Tuning a nanobody against an Agrococcus AbiEi antitoxin C-terminal domain-containing protein

The starting design is a nanobody that sits across helices and loops of this Agrococcus protein, using all three CDRs and part of its framework. Nothing here is measured: a model predicts every structure and every effect on binding.

Target: MLSIAERSAMRLDGDLVDLADSARHVDRLVSPADRLRSLRLPLAPVHIVSGLAAAWIHGAAPLPRTIDVATLRHRRADVPAGCRALIRRIALDTCLVVDGVRVTSPRRTAVDLLADDPYDEVARAAIRLLVDDVREVRWAIPGSGRSRIERSIARLDALALPPISRP

Starting nanobody: QVQLQESGGGLVQAGGSLRLSCAASGSINSNTNFGWYRQAPGKEREFVAGILGDGDTDYADSVKGRFTISRDNDTVYLQMNSLKPEDTAVYYCAANAQSPYDPDYFYEYWGQGTQVTVSS

Predicted structure:
């Protein structure tokens, strides 16, 4: 079964007639573990892949230019070269383990993308792919940091509306 | 630290009603958010309803108009009306609770679930 990212890449390729061999290679290359390994970064169990990089590992976004990584100790010095240090404390119960490295769960990744900047079309598309129903994210938005809560809820409410131009 | 305990599940005929309760204890306050999820055998866990600390609610399309989430202090309820066989599942309560010291540091807690069975 092809992931969301695999199906999207095949559509963007534009030539569906010759995809039989490509589908097998795409399946091998696009598991979350394969994507993580393709970064060739010295990531370890203390690291937490976050943001659009996490969304990409889950197959919900294209590979971002920067790989955001938090650490269990919340220290910039723990982050390897080639990554951008994300100074954020992330509870382990909101993470999954992929090939020995922590990655924020699809729901936590959606929460982070709602709150963070830039909040662009890539982030919005990723949120819709990370969860079956964007409304499920609402209870998971943190209840403190009132301006952050208000921004995240407003963004979430806008995502739940159907597109204005729909026929 | 938050603990969630669901109750109120059981066997009910189609068209009937049940009321689920989720007793929350520990480090919760009026701003804690809650949700209900369900999982049928062989299926993935799916969102049912959510309630924010300020009382705002949201529902999955499959239950909208039939289910009502509410909160009274440390207890969250799910009133389930017009039950269908498709509603048969284990229902889980979930909570989002936050560190008082860091607005970006929050935890997800889950109950053990309560079985709801709707017979045709």
């Amino acid at each position: 079964m092809l992931s969301i990212a695999e199906r999207s890449a095949m559509r963007l390729d534009g030539d569906l007639v010759d995809l039989a061999d490509s589908a097998r290679h795409v399946d091998r290359l696009v598991s979350p573990a394969d994507r993580l390994r393709s970064l060739r970064l010295p990531l370890a169990p203390v690291h937490i892949v976050s943001g659009l990089a996490a969304a990409w590992i889950h197959g919900a976004a294209p590979l971002p230019r920067t790989i955001d990584v938090a650490t269990l100790r919340h220290r910039r010095a723990d982050v390897p070269a080639g990554c951008r240090a994300l100074i954020r404390r992330i509870a382990l119960d909101t993470c999954l383990v992929v090939d020995g490295v922590r990655v924020t769960s699809p729901r936590r990744t959606a929460v982070d993308l709602l709150a963070d900047d830039p909040y662009d079309e890539v982030a919005r598309a990723a949120i819709r792919l990370l969860v079956d129903d964007v409304r499920e994210v609402r209870w998971a938005i943190p209840g403190s940091g009132r301006s952050r809560i208000e921004r995240s809820i407003a963004r979430l409410d806008a995502l739940a509306l159907p597109p204005i131009s729909r026929p | 630290q938050v603990q969630l305990q669901e109750s109120g599940g059981g066997l009910v005929q189609a068209g009937g009603s049940l009321r689920l309760s989720c007793a929350a204890s520990g480090s919760i306050n009026s701003n804690t958010n809650f949700g209900w999820y369900r999982q049928a055998p062989g299926k993935e866990r799916e969102f049912v309803a959510g309630i924010l600390g300020d009382g705002d609610t949201d529902y999955a399309d499959s239950v909208k108009g039939r289910f009502t989430i509410s909160r009274d202090n440390d207890t969250v309820y799910l009133q389930m009306n017009s039950l269908k066989p498709e509603d048969t599942a284990v229902y889980y309560c979930a909570a989002n609770a936050q560190s008082p010291y860091d607005p970006d540091y929050f935890y997800e807690y889950w109950g053990q679930g309560t079985q709801v069975t709707v017979s045709s």

Numbering is sequential along each chain and follows no antibody scheme. Target W139 lies among binder N33, Y37, F47, L52, A94, N96 and E108. In CDR3, Y105 and Y107 cover the target's R89–A91 loop, while F106 rests against target R108, V111 and P142. Binder D56, D61, D104 and E108 form salt bridges with target R138, R135, R148 and R107, respectively. Each trial mutates the template, meaning the best design so far.

Problem 1. What does Y105→E do in CDR3?

Solution. Predicted affinity falls. Tyrosine spans target R89, I90 and A91, whereas glutamate reaches only R89. A new salt bridge from binder D104 to target R88 apparently cannot make up for the lost ring.

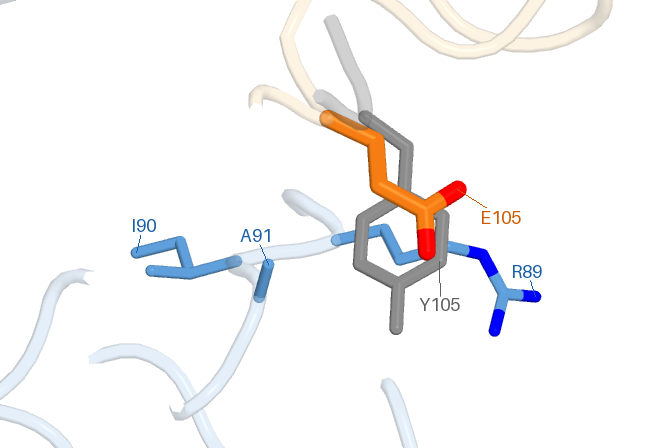
Y105→E beside target R89, I90 and A91, with the old side chain gray, the new one orange and target residues blue. Dashes in these pictures mark polar contacts in a single prediction; the text follows the consensus of the predictions, so the two can differ.

Problem 2. How does Q98→S in CDR3 fare?

Solution. Predicted affinity rises, and S98 enters the template. Serine keeps contact with target P142 but loses glutamine's hydrogen bonds to S144, and binder D56 loses its bridge to target R138. These contacts do not explain the gain.

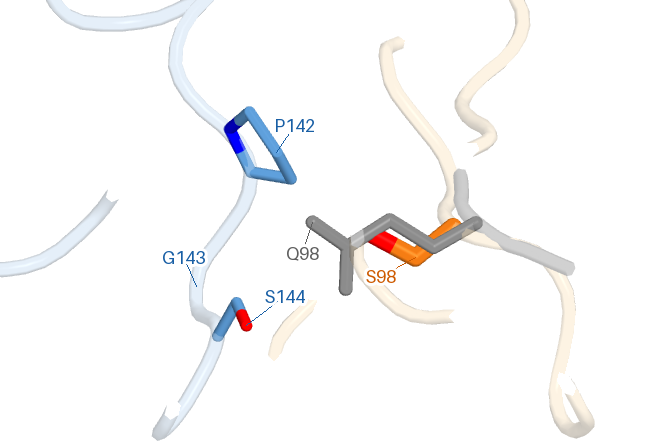
Q98→S beside target P142, G143 and S144.

Problem 3. What follows from N33→V/P103→L/E108→R?

Solution. Predicted affinity falls sharply, and no reliable complex emerges. In CDR1, valine cannot reproduce N33's hydrogen bonds to the target backbone at W139 and I141. Arginine reverses the charge that pairs with target R107. Either could hurt, though neither is separated from the change at the peripheral binder P103.

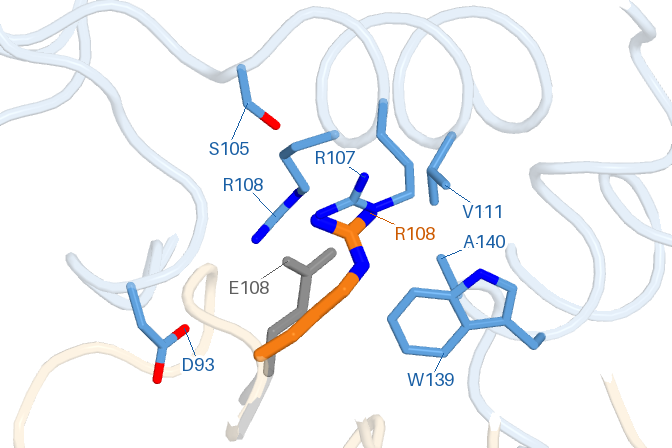
E108→R laid onto the template's pose, near target D93, R107 and W139.

Problem 4. What is the effect of F34→I/D104→N/F106→Q?

Solution. There is a large fall in predicted affinity, with the binder's placement uncertain. Binder F34 only grazes target W139, so likelier causes are removing the charge that pairs with target R148 and the ring that meets target R108, V111 and P142.

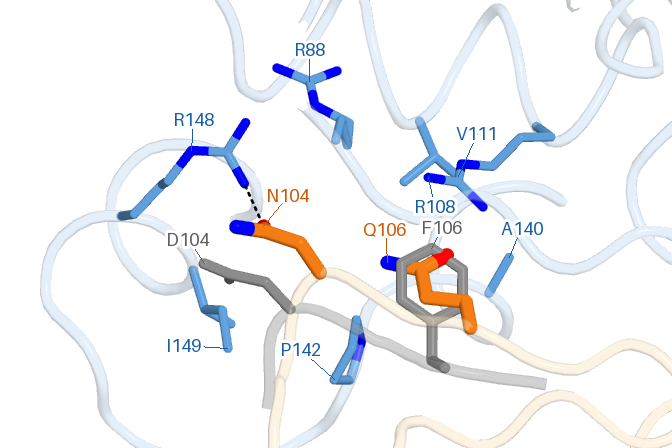
D104→N/F106→Q near target R108, V111, P142 and R148.

Problem 5. How does N33→R/G35→R/D58→N compare with the template?

Solution. Predicted affinity falls far below it, and the model cannot settle on a pose. Two long, charged CDR1 side chains may crowd target W139 and displace N33's hydrogen bonds. CDR2 also loses an acid near target R135 and R138.

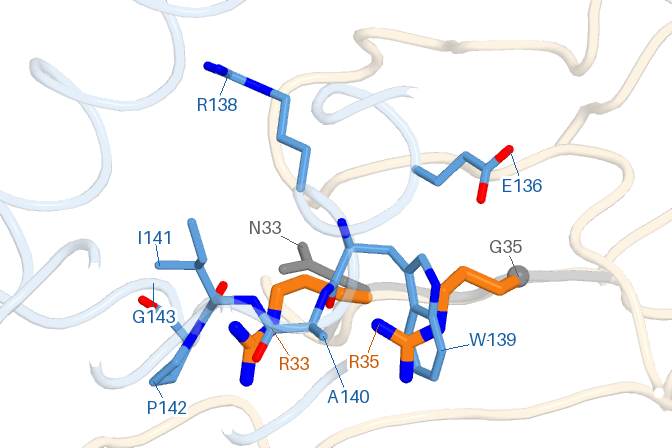
N33→R/G35→R laid onto the template's pose, around target R138, W139 and I141.

Problem 6. What happens with Y105→D?

Solution. Predicted affinity falls steeply. Aspartate touches target I90, hydrogen-bonds to the A91 backbone and bridges to R108, but gives up tyrosine's packing against R89 and A91. As with glutamate, broad coverage of this loop seems worth more than charge.

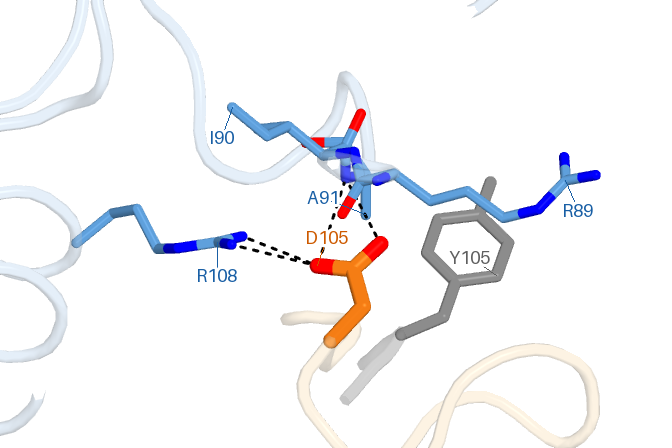
Y105→D with target R89, I90, A91 and R108.

Problem 7. Where does F34→L/S99→D/Y107→H lead?

Solution. Predicted affinity rises, and all three mutations join the template. In CDR3, S99 has no lasting contact, whereas D99 bridges to target R89 and bonds through its backbone to target S144. H107 keeps tyrosine's contact with target A91 and adds a hydrogen bond to D93. Binder position 34 still only brushes target W139, and D56 regains its bridge. The added polar contacts plausibly help, but no mutation earns sole credit.

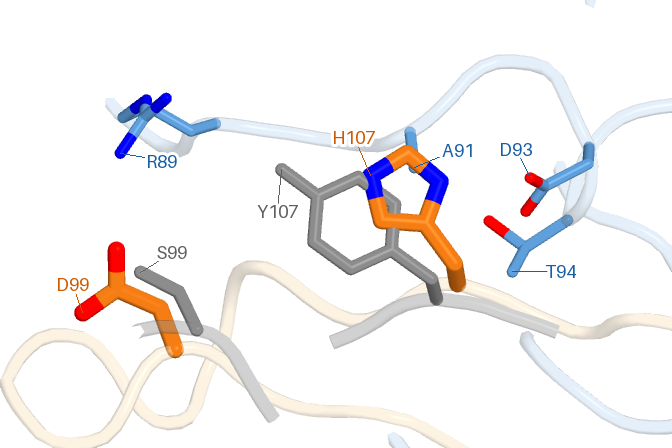
S99→D/Y107→H with target R89, A91 and D93.

Problem 8. What comes of Y105→F/F106→L/E108→D in CDR3?

Solution. Predicted affinity falls a long way. F105 keeps its loop contacts and D108 still bridges to target R107, but the smaller L106 loses target T94 and V111. Binder D56 also loses its bridge, and N96 its bond to the target A140 backbone. Together, these conservative changes appear to loosen the fit.

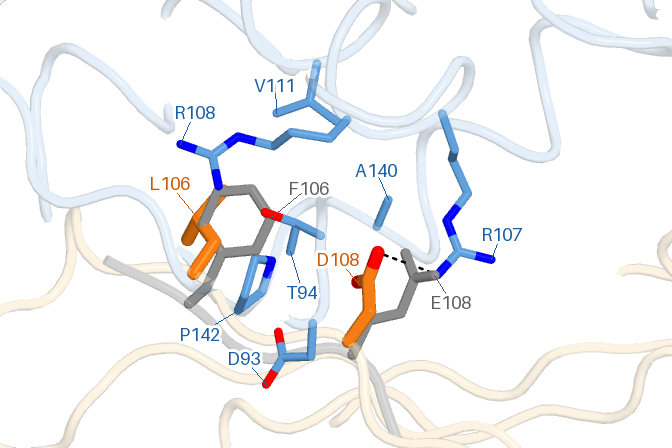
F106→L/E108→D among target T94, R107, V111 and P142.

Problem 9. What does H107→G do?

Solution. It brings a large fall in predicted affinity. Glycine has no side chain to lie against target A91 or hydrogen-bond to D93. That loss, perhaps with added CDR3 flexibility, probably accounts for the result.

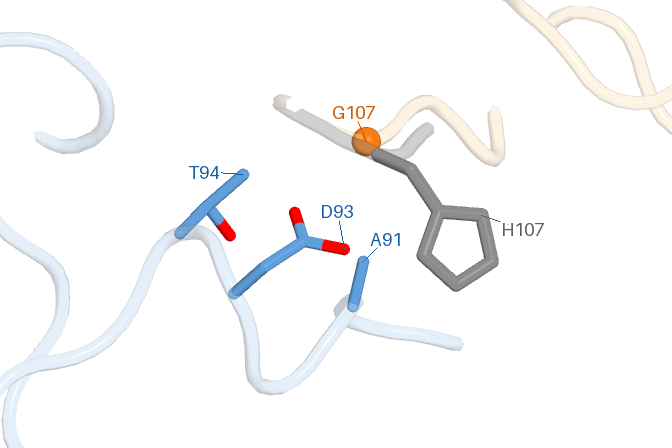
H107→G beside target A91, D93 and T94.

Problem 10. How does the template respond to N31→P/N33→K/E108→W?

Solution. Predicted affinity falls heavily, and the binder docks differently. In CDR1, position 31 leaves target G143, and K33 pairs with target D132 instead of bonding to the W139 and I141 backbone. W108 lies against target G59 and L129, with the R107 bridge gone. Losing two polar anchors together may explain the move.

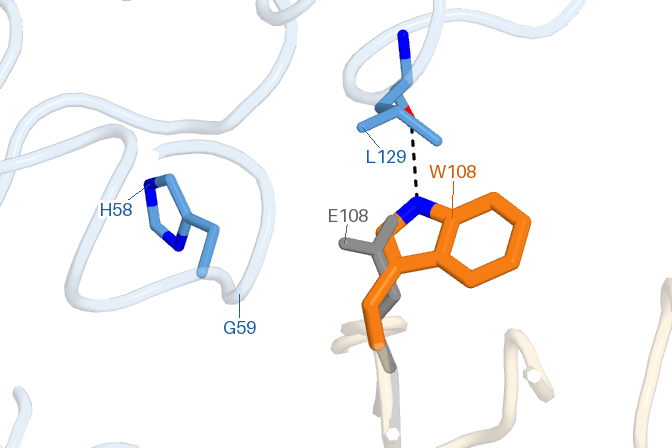
E108→W with the template overlaid, near target H58, G59 and L129.

Problem 11. What results from D104→W in CDR3?

Solution. Predicted affinity is about unchanged, and the template keeps D104. Tryptophan trades salt bridges with target R88 and R148 for packing against V111, A115, P142 and R148, while the backbone bond to target R108 stays. The two kinds of contact seem roughly to balance.

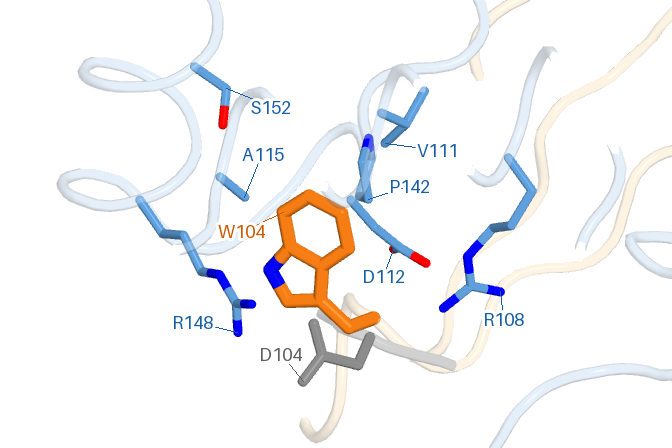
D104→W among target V111, A115, P142 and R148.

Problem 12. How does F106→Y/E108→K fare?

Solution. Predicted affinity falls sharply, leaving no dependable pose. Tyrosine adds only a hydroxyl, whereas lysine puts a positive charge where E108 pairs with target R107. Repulsion is the likelier cause, echoing trial 3.

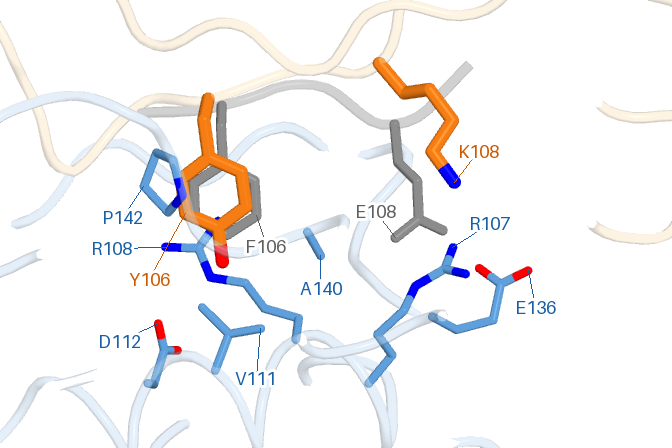
F106→Y/E108→K near target R107, R108 and V111.

Problem 13. What is the effect of L52→R/F106→Y?

Solution. Predicted affinity rises, and the template takes both. In CDR2, leucine merely touches target R138, while arginine also hydrogen-bonds to the backbone of R138, I141 and P142. Y106 preserves the ring's contacts and adds a hydrogen bond to target R108. Either may contribute, and tyrosine's presence here points further toward lysine as the trouble in trial 12.

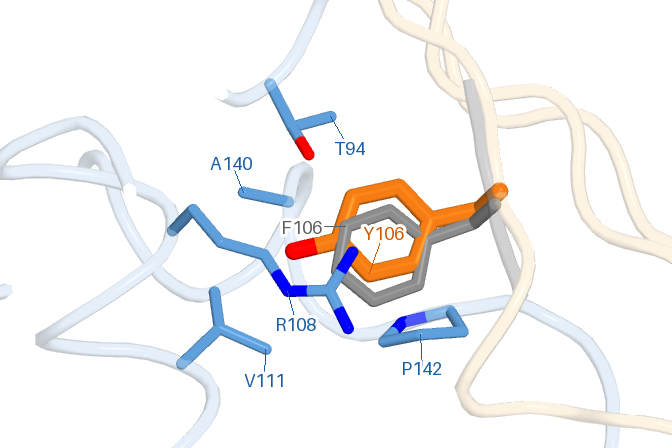
F106→Y among target T94, R108, V111 and P142.

Problem 14. What follows from L34→Y/Y105→I/E108→N?

Solution. The set lowers predicted affinity. Position 34 stays marginal, but I105 loses target I90. Neutral N108 retains the backbone bond to target D93 while losing T94 and the R107 bridge. Binder S98, which bonds to target S144 in this template, loses those bonds too. The cost may be shared.

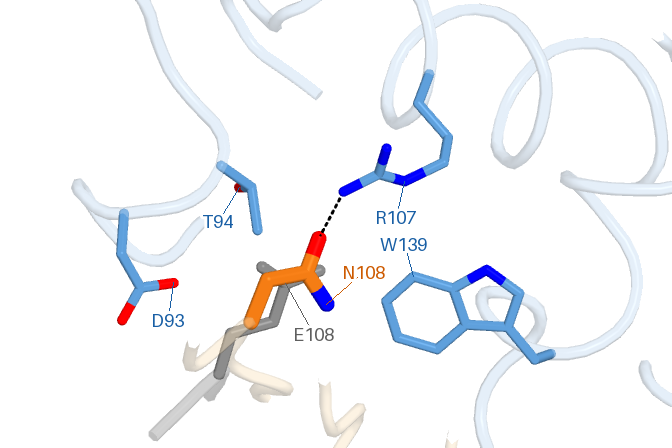
E108→N with target D93, T94 and R107.

Problem 15. What happens with N33→Y/A95→V/Y105→W?

Solution. Predicted affinity falls greatly. W105 covers the same loop residues, and position 95 hardly meets target W139 either way. Y33 lies against target R138 and W139 but lacks asparagine's bonds to the backbone, and binder Y37 and R52 lose hydrogen bonds as well. Bulk at position 33 is the leading suspect.

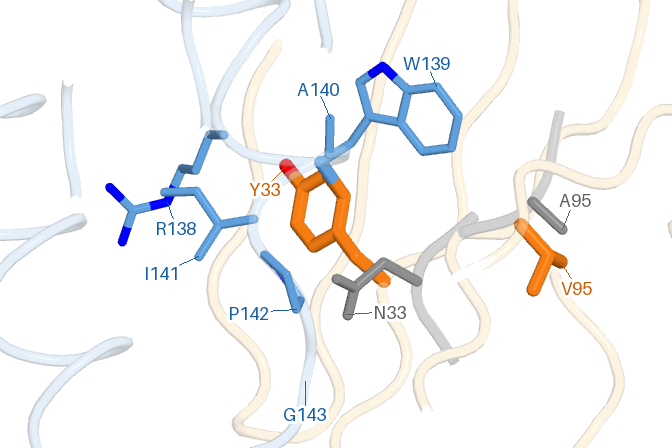
N33→Y/A95→V around target R138, W139 and I141.

Problem 16. Where does R52→L/S98→E lead?

Solution. A large fall in predicted affinity follows. Leucine touches target R138 and W139 but cannot supply arginine's hydrogen bonds. E98 keeps serine's bonds to the target G143 and S144 backbone, yet loses the one to the S144 side chain, and binder D99 lets go of S144. Both mutations could be costly.

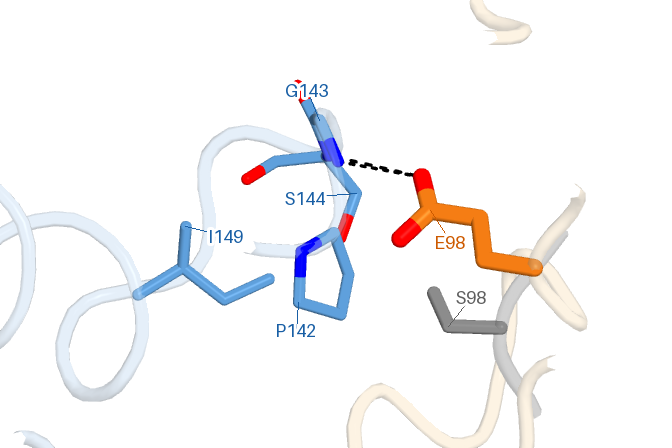
S98→E beside target P142, G143 and S144.

Problem 17. What does N96→F/Y105→E do in CDR3?

Solution. Predicted affinity falls. F96 still meets target W139 and A140 but cannot bond to the A140 backbone, and binder Y37 loses its bonds to target E136 and W139. E105 again reaches only target R89. Since that mutation is unfavorable alone in trial 1, the share due to F96 is unclear.

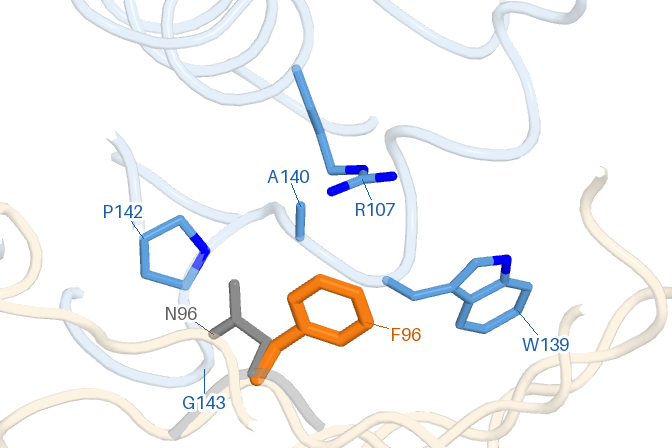
N96→F near target W139, A140 and P142.

The best design is the template from trial 13, carrying F34→L/L52→R/Q98→S/S99→D/F106→Y/Y107→H. Its predicted affinity is far above the start's, and its interface is modelled with confidence.

Final nanobody: QVQLQESGGGLVQAGGSLRLSCAASGSINSNTNLGWYRQAPGKEREFVAGIRGDGDTDYADSVKGRFTISRDNDTVYLQMNSLKPEDTAVYYCAANASDPYDPDYYHEYWGQGTQVTVSS

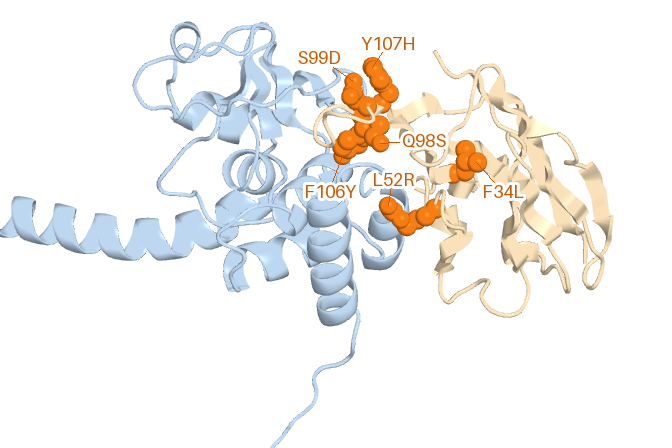
The final complex, with the target pale blue, the binder pale orange and side chains that differ from the start as orange spheres.

The predictions favor a binder that surrounds target W139 and hydrogen-bonds to the nearby backbone, using asparagines at binder positions 33 and 96 and arginine at 52. Framework Y37 and F47 complete this patch, though neither is varied. In CDR3, they favor a small serine at 98, aromatic rings at 105 and 106, histidine at 107 facing target D93, and glutamate at 108 facing target R107. Aspartate at 99 accompanies a gain, and position 104 accepts either aspartate or tryptophan.

On single-mutation evidence, the changes to avoid are acids at 105 and glycine at 107. Combined mutations argue, less directly, against replacing N33, removing the ring at 106, and neutralizing or reversing the charge at 108.